The target was the thioesterase domain-containing protein from Hydrocarboniphaga.

Target sequence: MSTERPDIPEGFSLLEPTFNRSYVGRIGPFWVRRENGYPVLGVRADEHHCNPFKELHGGFIAGFADFAAAYTLIAGPEPTPTVVTLQLSTQMIASARLGDWVEARGRIRRKGRSIAFVDVEFTSAGKLIAASDAVFRVLSEAGVSERFRRRGEAPSPPA

Starting minibinder sequence: SERRRRIRRIYEALKAARTAEEVRRWVEENLEYFRRLAEREEDKHVAAHIRILIRLMEWFLEFPDADDEDAQNRKFYMLPFLDYVLS

Here is the predicted structure of the unmutated complex.
């Protein structure tokens, strides 16, 4: 049986992630719609998003925050093909539970030539449940070209 | 509109493509259309998305030995830009 049938709010479409090896694919599925040219990402909380008490796992929210912030830059009105996360901070404000619909909305605070700053707010049923801020490196055209020319990516050096 | 319907068909075809051969065929069949679309597009944000999509398509053609997993990964990076054009 198909699993995409349930209570997905009107206007959302399944976001089709890279399979098998993608982190986003493993922590999804995610859904997407747009508001004023910006993506709004959504997830229906399922068992694999939750801790044993059926509350949304803080680590999942952090991972979702990283993806949502990056996606806001990549697929927003002034797009870029890819970015590299430099910093991520997430405040866990209120609980969400198994079965809840959670939406993430990114806002670009500043996008320079090489560095971008993005905030993300997470809501469920109109209630703020988490907030994040993130800093990204915006790759030069040469860096983007190098990333996309070869099978797989070379591992980034550790800091 | 006729343009929107054509782009929707192209979008759905990419979503349906599973193998490297299918993705490569999709790229080869649609690259020139998007080049022309980018030249005519008056909305700077839409044009920016089309230009990135074009570059991603061109880079995929430079990867002739991509396997199915590589192709699906590349498709994932293309879809957001096409989705924006349809929005």
């Amino acid at each position: 049986m198909s699993t995409e049938r349930p209570d997905i709010p009107e206007g959302f479409s399944l976001l089709e992630p890279t399979f098998n090896r993608s982190y986003v694919g493993r922590i999804g599925p995610f859904w997407v719609r747009r508001e004023n040219g910006y993506p709004v990402l959504g997830v229906r909380a399922d068992e694999h998003h939750c801790n044993p008490f059926k509350e949304l796992h803080g680590g999942f929210i952090a991972g979702f925050a990283d993806f949502a912030a990056a996606y806001t830059l990549i697929a927003g009105p002034e797009p870029t093909p890819t970015v590299v996360t430099l910093q991520l901070s997430t405040q866990m404000i209120a609980s969400a539970r198994l079965g809840d619909w959670v939406e993430a909305r990114g806002r670009i605070r500043r996008k320079g030539r090489s560095i971008a700053f993005v905030d993300v707010e997470f809501t469920s049923a109109g209630k703020l449940i988490a907030a994040s801020d993130a800093v990204f490196r915006v790759l030069s055209e040469a860096g983007v070209s190098e990333r996309f020319r070869r099978r797989g990516e070379a591992p980034s050096p550790p800091a | 509109s006729e343009r929107r319907r054509r782009i929707r068909r192209i979008y759905e075809a990419l979503k349906a493509a599973r193998t490297a051969e299918e993705v490569r065929r999709w790229v080869e069949e649609n690259l020139e259309y998007f080049r022309r679309l980018a030249e005519r597009e008056e909305d700077k944000h839409v044009a920016a998305h089309i230009r990135i999509l074009i570059r991603l398509m061109e880079w995929f053609l430079e990867f002739p030995d991509a396997d199915d997993e590589d192709a699906q990964n590349r498709k994932f990076y293309m879809l957001p830009f096409l989705d924006y054009v349809l929005s």

Nothing was measured in the laboratory; every structure and effect below was a computed prediction.

## Mutant 1: H45Y and R74T

Binder His45, in helix 3, lay against target Pro77 and Glu78 and hydrogen-bonded to the Pro77 backbone. Binder Arg74, in helix 4, rested on target Phe148 and bonded to its backbone and that of Arg150. The predicted effect was strongly negative, and the starting sequence remained the working design. No reliable binding arrangement emerged. Threonine was probably too short to replace the arginine, although the tyrosine may also have contributed.

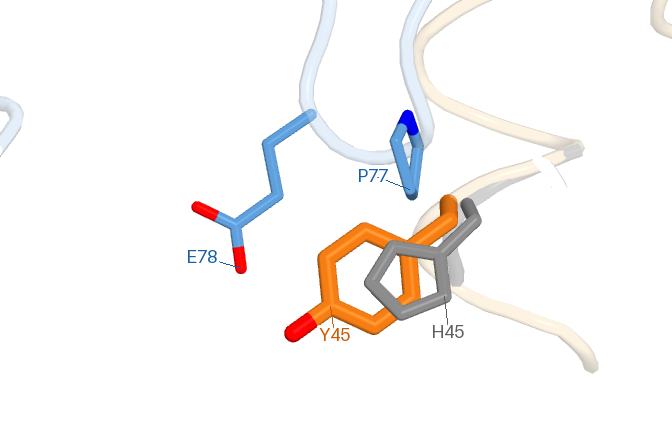
H45Y near target Pro77 and Glu78, overlaid on the earlier design's pose, with the old side chain gray, the new one orange and target residues blue. Only one of the repeated predictions is pictured each time, with dashes for its possible hydrogen bonds; the text follows the consensus of the predictions, so the two can differ.

## Mutant 2: D65F and R74Q

Binder Asp65, in the loop between helices 3 and 4, hydrogen-bonded through its backbone to target Arg151, close to the segment held by binder Arg74. This pair was computed to be highly unfavorable and was dropped. The binder could not be placed with confidence. Glutamine lacks arginine's reach and charge, and phenylalanine may have disturbed the loop.

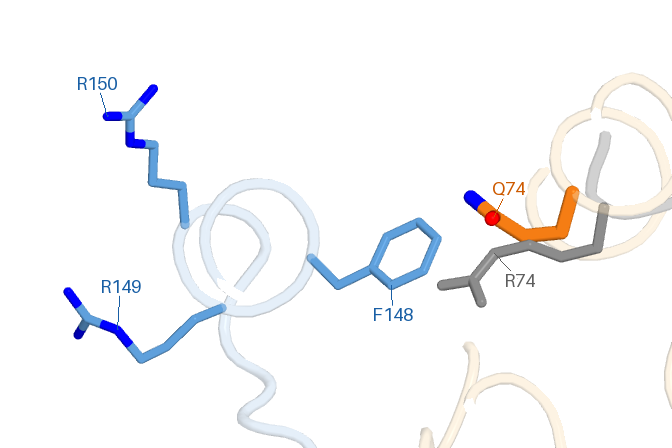
R74Q with target Phe148, Arg149 and Arg150.

## Mutant 3: I52V and Y77H

Binder Ile52, in helix 3, sat against target Pro79, Thr80 and Pro81, while binder Tyr77, in helix 4, touched target Phe148. The mutant was a better predicted binder and became the working design. Both new residues kept those partners. Binder Trp59 gained contact with target Pro81, though binder Arg74 and Tyr84 lost their links to target Arg150 and Pro77, respectively. Smaller side chains may have allowed a closer fit, but neither swap was tested alone.

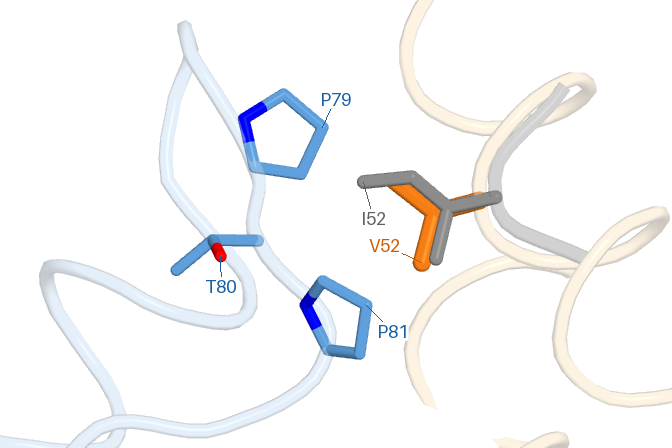
I52V with target Pro79, Thr80 and Pro81.

## Mutant 4: F63D and F81V

Binder Phe63, in the loop, leaned on target Arg150 and Arg151, and binder Phe81, in helix 4, contacted target Ile74 and Pro79. The swaps were expected to reduce affinity sharply and were not kept. No credible complex was obtained, perhaps because two broad aromatic surfaces had been removed at once.

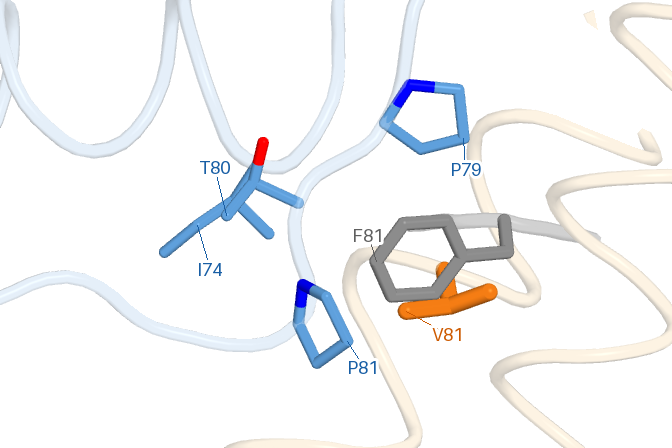
F81V with target Ile74, Pro79, Thr80 and Pro81.

## Mutant 5: F81R

This single swap replaced the binder ring that lay against target Ile74 and Pro79. Its predicted effect was strongly positive, and it entered the working design. Arg81 still touched target Ile74 and now hydrogen-bonded to the backbones of Ile74, Thr80 and Pro81. Contacts of binder Val52, Trp59 and Phe63 also shifted. Arginine probably suited the site because its stem preserved nonpolar contact while its tip satisfied backbone carbonyls, which phenylalanine cannot do.

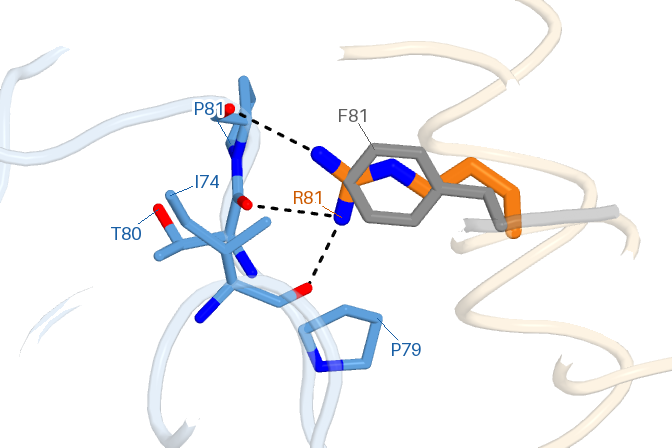
F81R with target Ile74, Pro79, Thr80 and Pro81.

## Mutant 6: H49W and Q72L

Binder His49, in helix 3, touched target Ala75 and Pro79 and bonded to the Gly76 backbone. Binder Gln72, in helix 4, met target Phe19. Together the swaps were expected to hurt greatly, so the working design stood. The placement of the binder became uncertain. Tryptophan may have been too bulky for this target loop, though a role for the leucine could not be excluded.

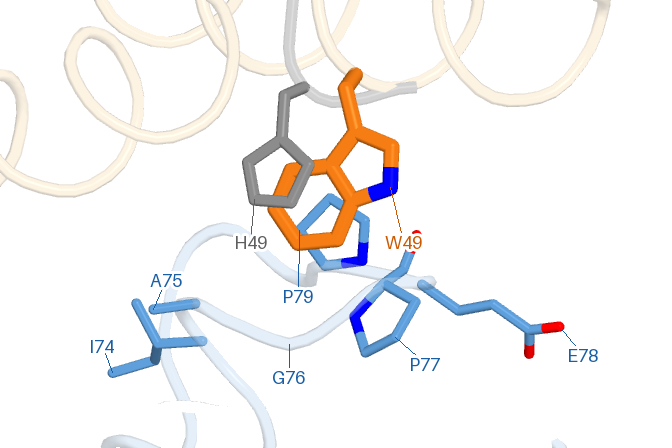
H49W overlaid on the earlier design's pose, with target residues Ile74 through Pro79.

## Mutant 7: E69D and H77Y

Binder Glu69, in helix 4, only grazed target Asn20, Arg21 and Ser22. The second swap restored the original tyrosine where binder His77 touched target Phe148. The combination was computed to be favorable and was carried forward. Asp69 formed a salt bridge with target Arg21, and Tyr77 retained the Phe148 contact. Binder Glu62 also paired with target Arg149, which binder Trp59 now touched, while binder Phe63 left target Phe148. The added charge pairs plausibly explained the gain, but the two swaps' shares were unresolved.

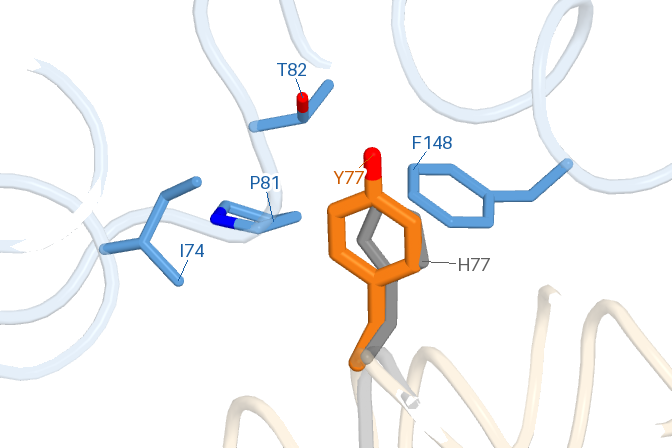
H77Y with target Ile74, Pro81, Thr82 and Phe148.

## Mutant 8: R55P and E62D

In helix 3, binder Arg55 and Glu62 formed salt bridges with target Glu141 and Arg149, respectively. A far poorer predicted binder resulted, and it was set aside. Pro55 merely touched target Glu141, Asp62 had no stable partner, and binder Trp59 lost target Pro81, Val144 and Ser145. Proline likely distorted the helix, and aspartate may have been too short to reach the arginine.

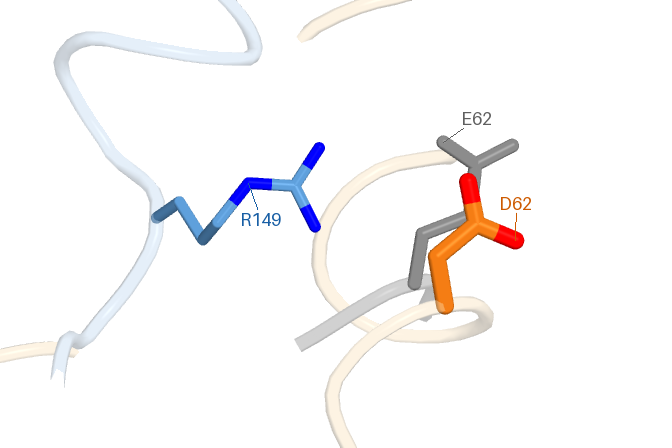
E62D with target Arg149.

## Mutant 9: R81V

Binder Arg81 had rested on target Ile74 and bonded to the backbones of Ile74, Thr80 and Pro81. Valine was expected to reduce affinity severely, and arginine was retained. As in mutant 4, which also carried Val81, no dependable complex was predicted. Valine presumably offered neither the bulk of phenylalanine nor the hydrogen bonds of arginine.

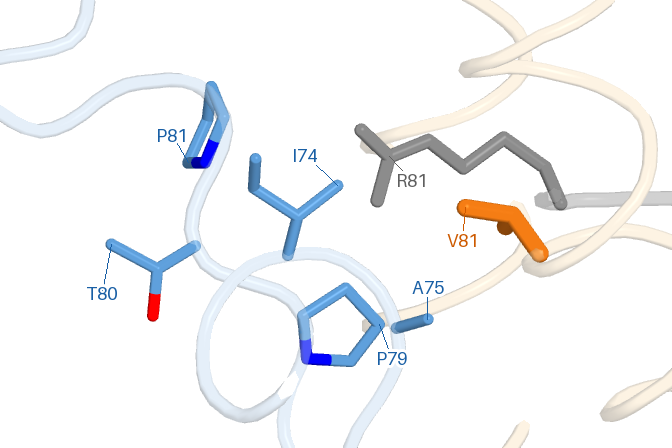
R81V with target Ile74, Ala75, Pro79, Thr80 and Pro81.

## Mutant 10: K75M and Y84L

Both positions lay in binder helix 4, where Lys75 had no lasting target contact and Tyr84 covered target Arg34, Gly37 and Pro77. The computed effect was very unfavorable, and neither swap was adopted. The binder had no well-defined position. Loss of the flat tyrosine ring seemed the likelier cause, since only that residue had engaged the target steadily.

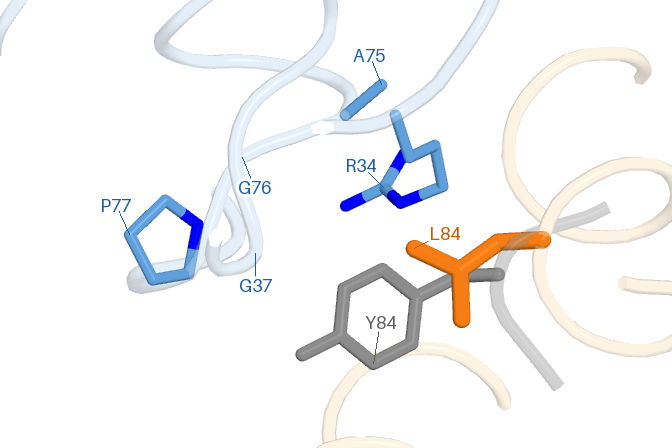
Y84L with target Arg34, Gly37, Ala75, Gly76 and Pro77.

## Mutant 11: R74E

This swap reversed the charge of binder Arg74, which lay on target Phe148 and bonded to the backbones of Arg147, Phe148 and Arg150. The predicted effect was negative, leaving the working design unchanged. Glu74 formed a salt bridge with target Arg151 instead, and binder Phe63 reached target Gly152, but binder Trp59 and Glu62 lost target Arg149. The new charge pair apparently compensated only partly, as glutamate cannot donate hydrogen bonds to backbone carbonyls.

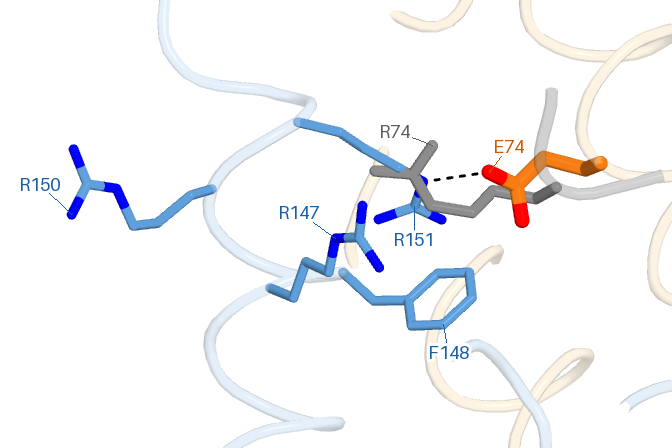
R74E with target Arg147, Phe148, Arg150 and Arg151.

## Mutant 12: F63H and S87T

Binder Phe63 spanned target Arg149, Arg150 and Arg151, whereas the binder's terminal Ser87 only brushed target Arg34. The mutant was a much poorer predicted binder and was discarded. Thr87 gained a hydrogen bond to target Arg34, but His63 touched only Arg149, from which binder Trp59 and Glu62 disengaged. The smaller, more polar ring probably supported the target's run of arginines less well.

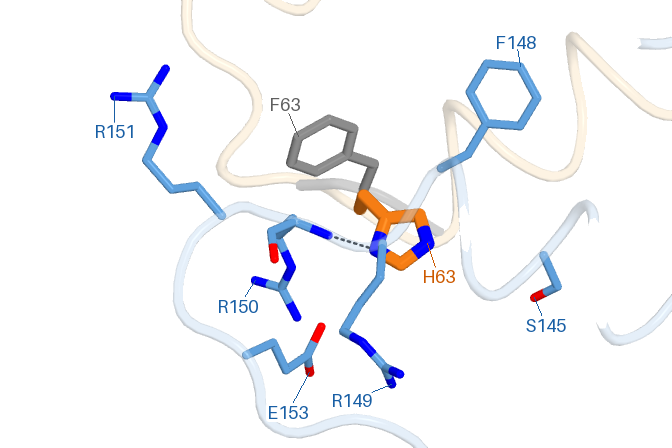
F63H with target Ser145, Phe148, Arg149, Arg150, Arg151 and Glu153.

## Mutant 13: E62S and K75L

Binder Glu62 was paired with target Arg149, while binder Lys75 had no regular partner. These swaps were expected to hurt substantially and were not retained. Neither new residue held a steady target contact. Binder Trp59 lost target Arg149, and binder Phe63 lost target Arg150 and Arg151. Removing the salt bridge may have loosened this whole segment, although the leucine's effect was not separated.

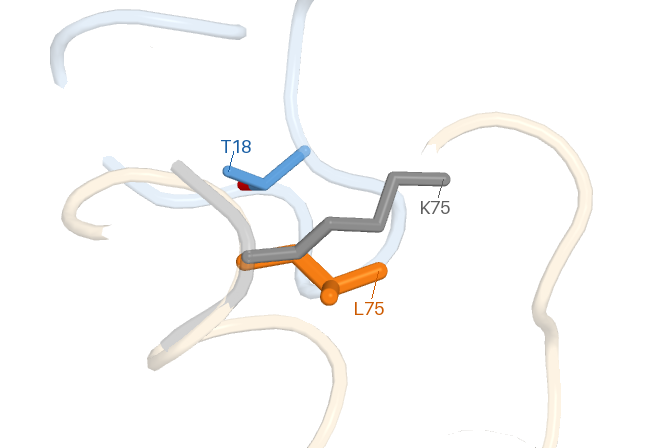
K75L with target Thr18.

## Mutant 14: E62D and R81W

These swaps altered binder Glu62, the partner of target Arg149, and binder Arg81, which bonded to the backbones of target Ile74, Thr80 and Pro81. A large negative effect was predicted, and the working design was kept. No convincing complex remained. Asp62 may again have fallen short, while tryptophan, bulkier than the original phenylalanine, was unlikely to reproduce arginine's hydrogen bonds.

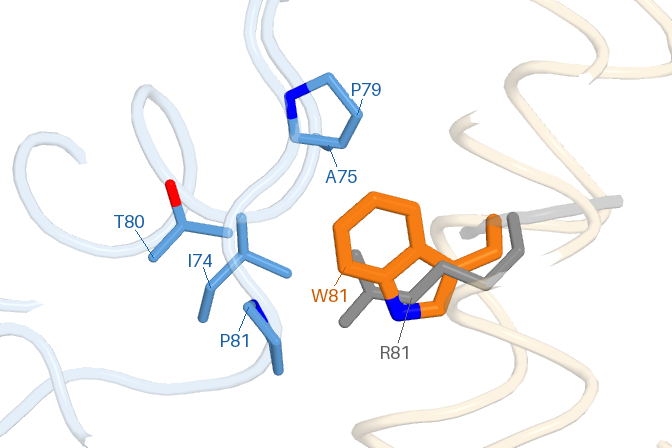
R81W with target Ile74, Ala75, Pro79, Thr80 and Pro81.

## Mutant 15: A48V and L56H

In helix 3, binder Ala48 touched target Pro79 and binder Leu56 touched target Phe148. The pair was computed to be strongly unfavorable and was rejected. Both contacts persisted, His56 added target Pro81, and binder Pro80 reached target Ala75. However, binder His45, His49 and Val52 lost contact with target Pro77, Ala75 and Pro79, respectively. Valine's extra bulk may have pushed the helix off the target loop, or histidine may have suited its nonpolar surroundings poorly.

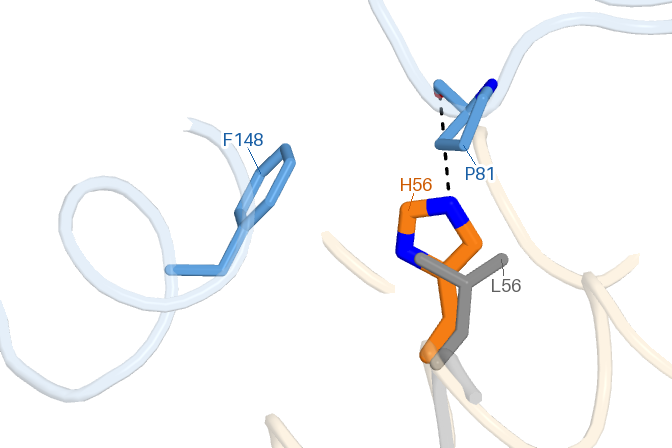
L56H with target Pro81 and Phe148.

## What the predictions favored

Mutant 7 was the best design overall. It differed from the start by I52V, E69D and F81R, and was a far better predicted binder with a confidently modelled interface.

Final sequence: SERRRRIRRIYEALKAARTAEEVRRWVEENLEYFRRLAEREEDKHVAAHIRVLIRLMEWFLEFPDADDDDAQNRKFYMLPRLDYVLS

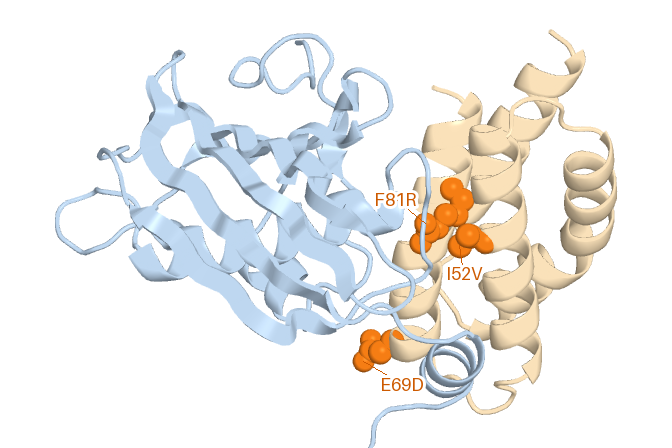
The final complex, with the target pale blue, the binder pale orange and side chains that differ from the start shown as orange spheres.

The predictions favored a binder that gripped two target segments, Ile74–Pro81 and Glu141–Arg151, each with an arginine bonded to the target backbone. Single swaps supported both of these residues, binder Arg81 and Arg74.

The other preferences were less certain, being drawn from paired swaps and modelled contacts. On the binder, histidines at 45 and 49 and compact nonpolar residues at 48 and 52 fitted the target's proline-rich loop. Binder Leu56, Trp59 and Tyr77 surrounded target Phe148, and aromatic rings at binder positions 63 and 84 lay against target arginines. Acidic binder residues at 62, 69, 70 and 83 paired with target Arg149, Arg21, Arg151 and Arg34, respectively, while binder Arg55 met target Glu141.

The predictions argued against replacing either backbone-binding arginine, and more tentatively against shortening binder Glu62, shrinking binder Phe63 or Tyr84, adding bulk beside the proline-rich loop, or placing proline within helix 3.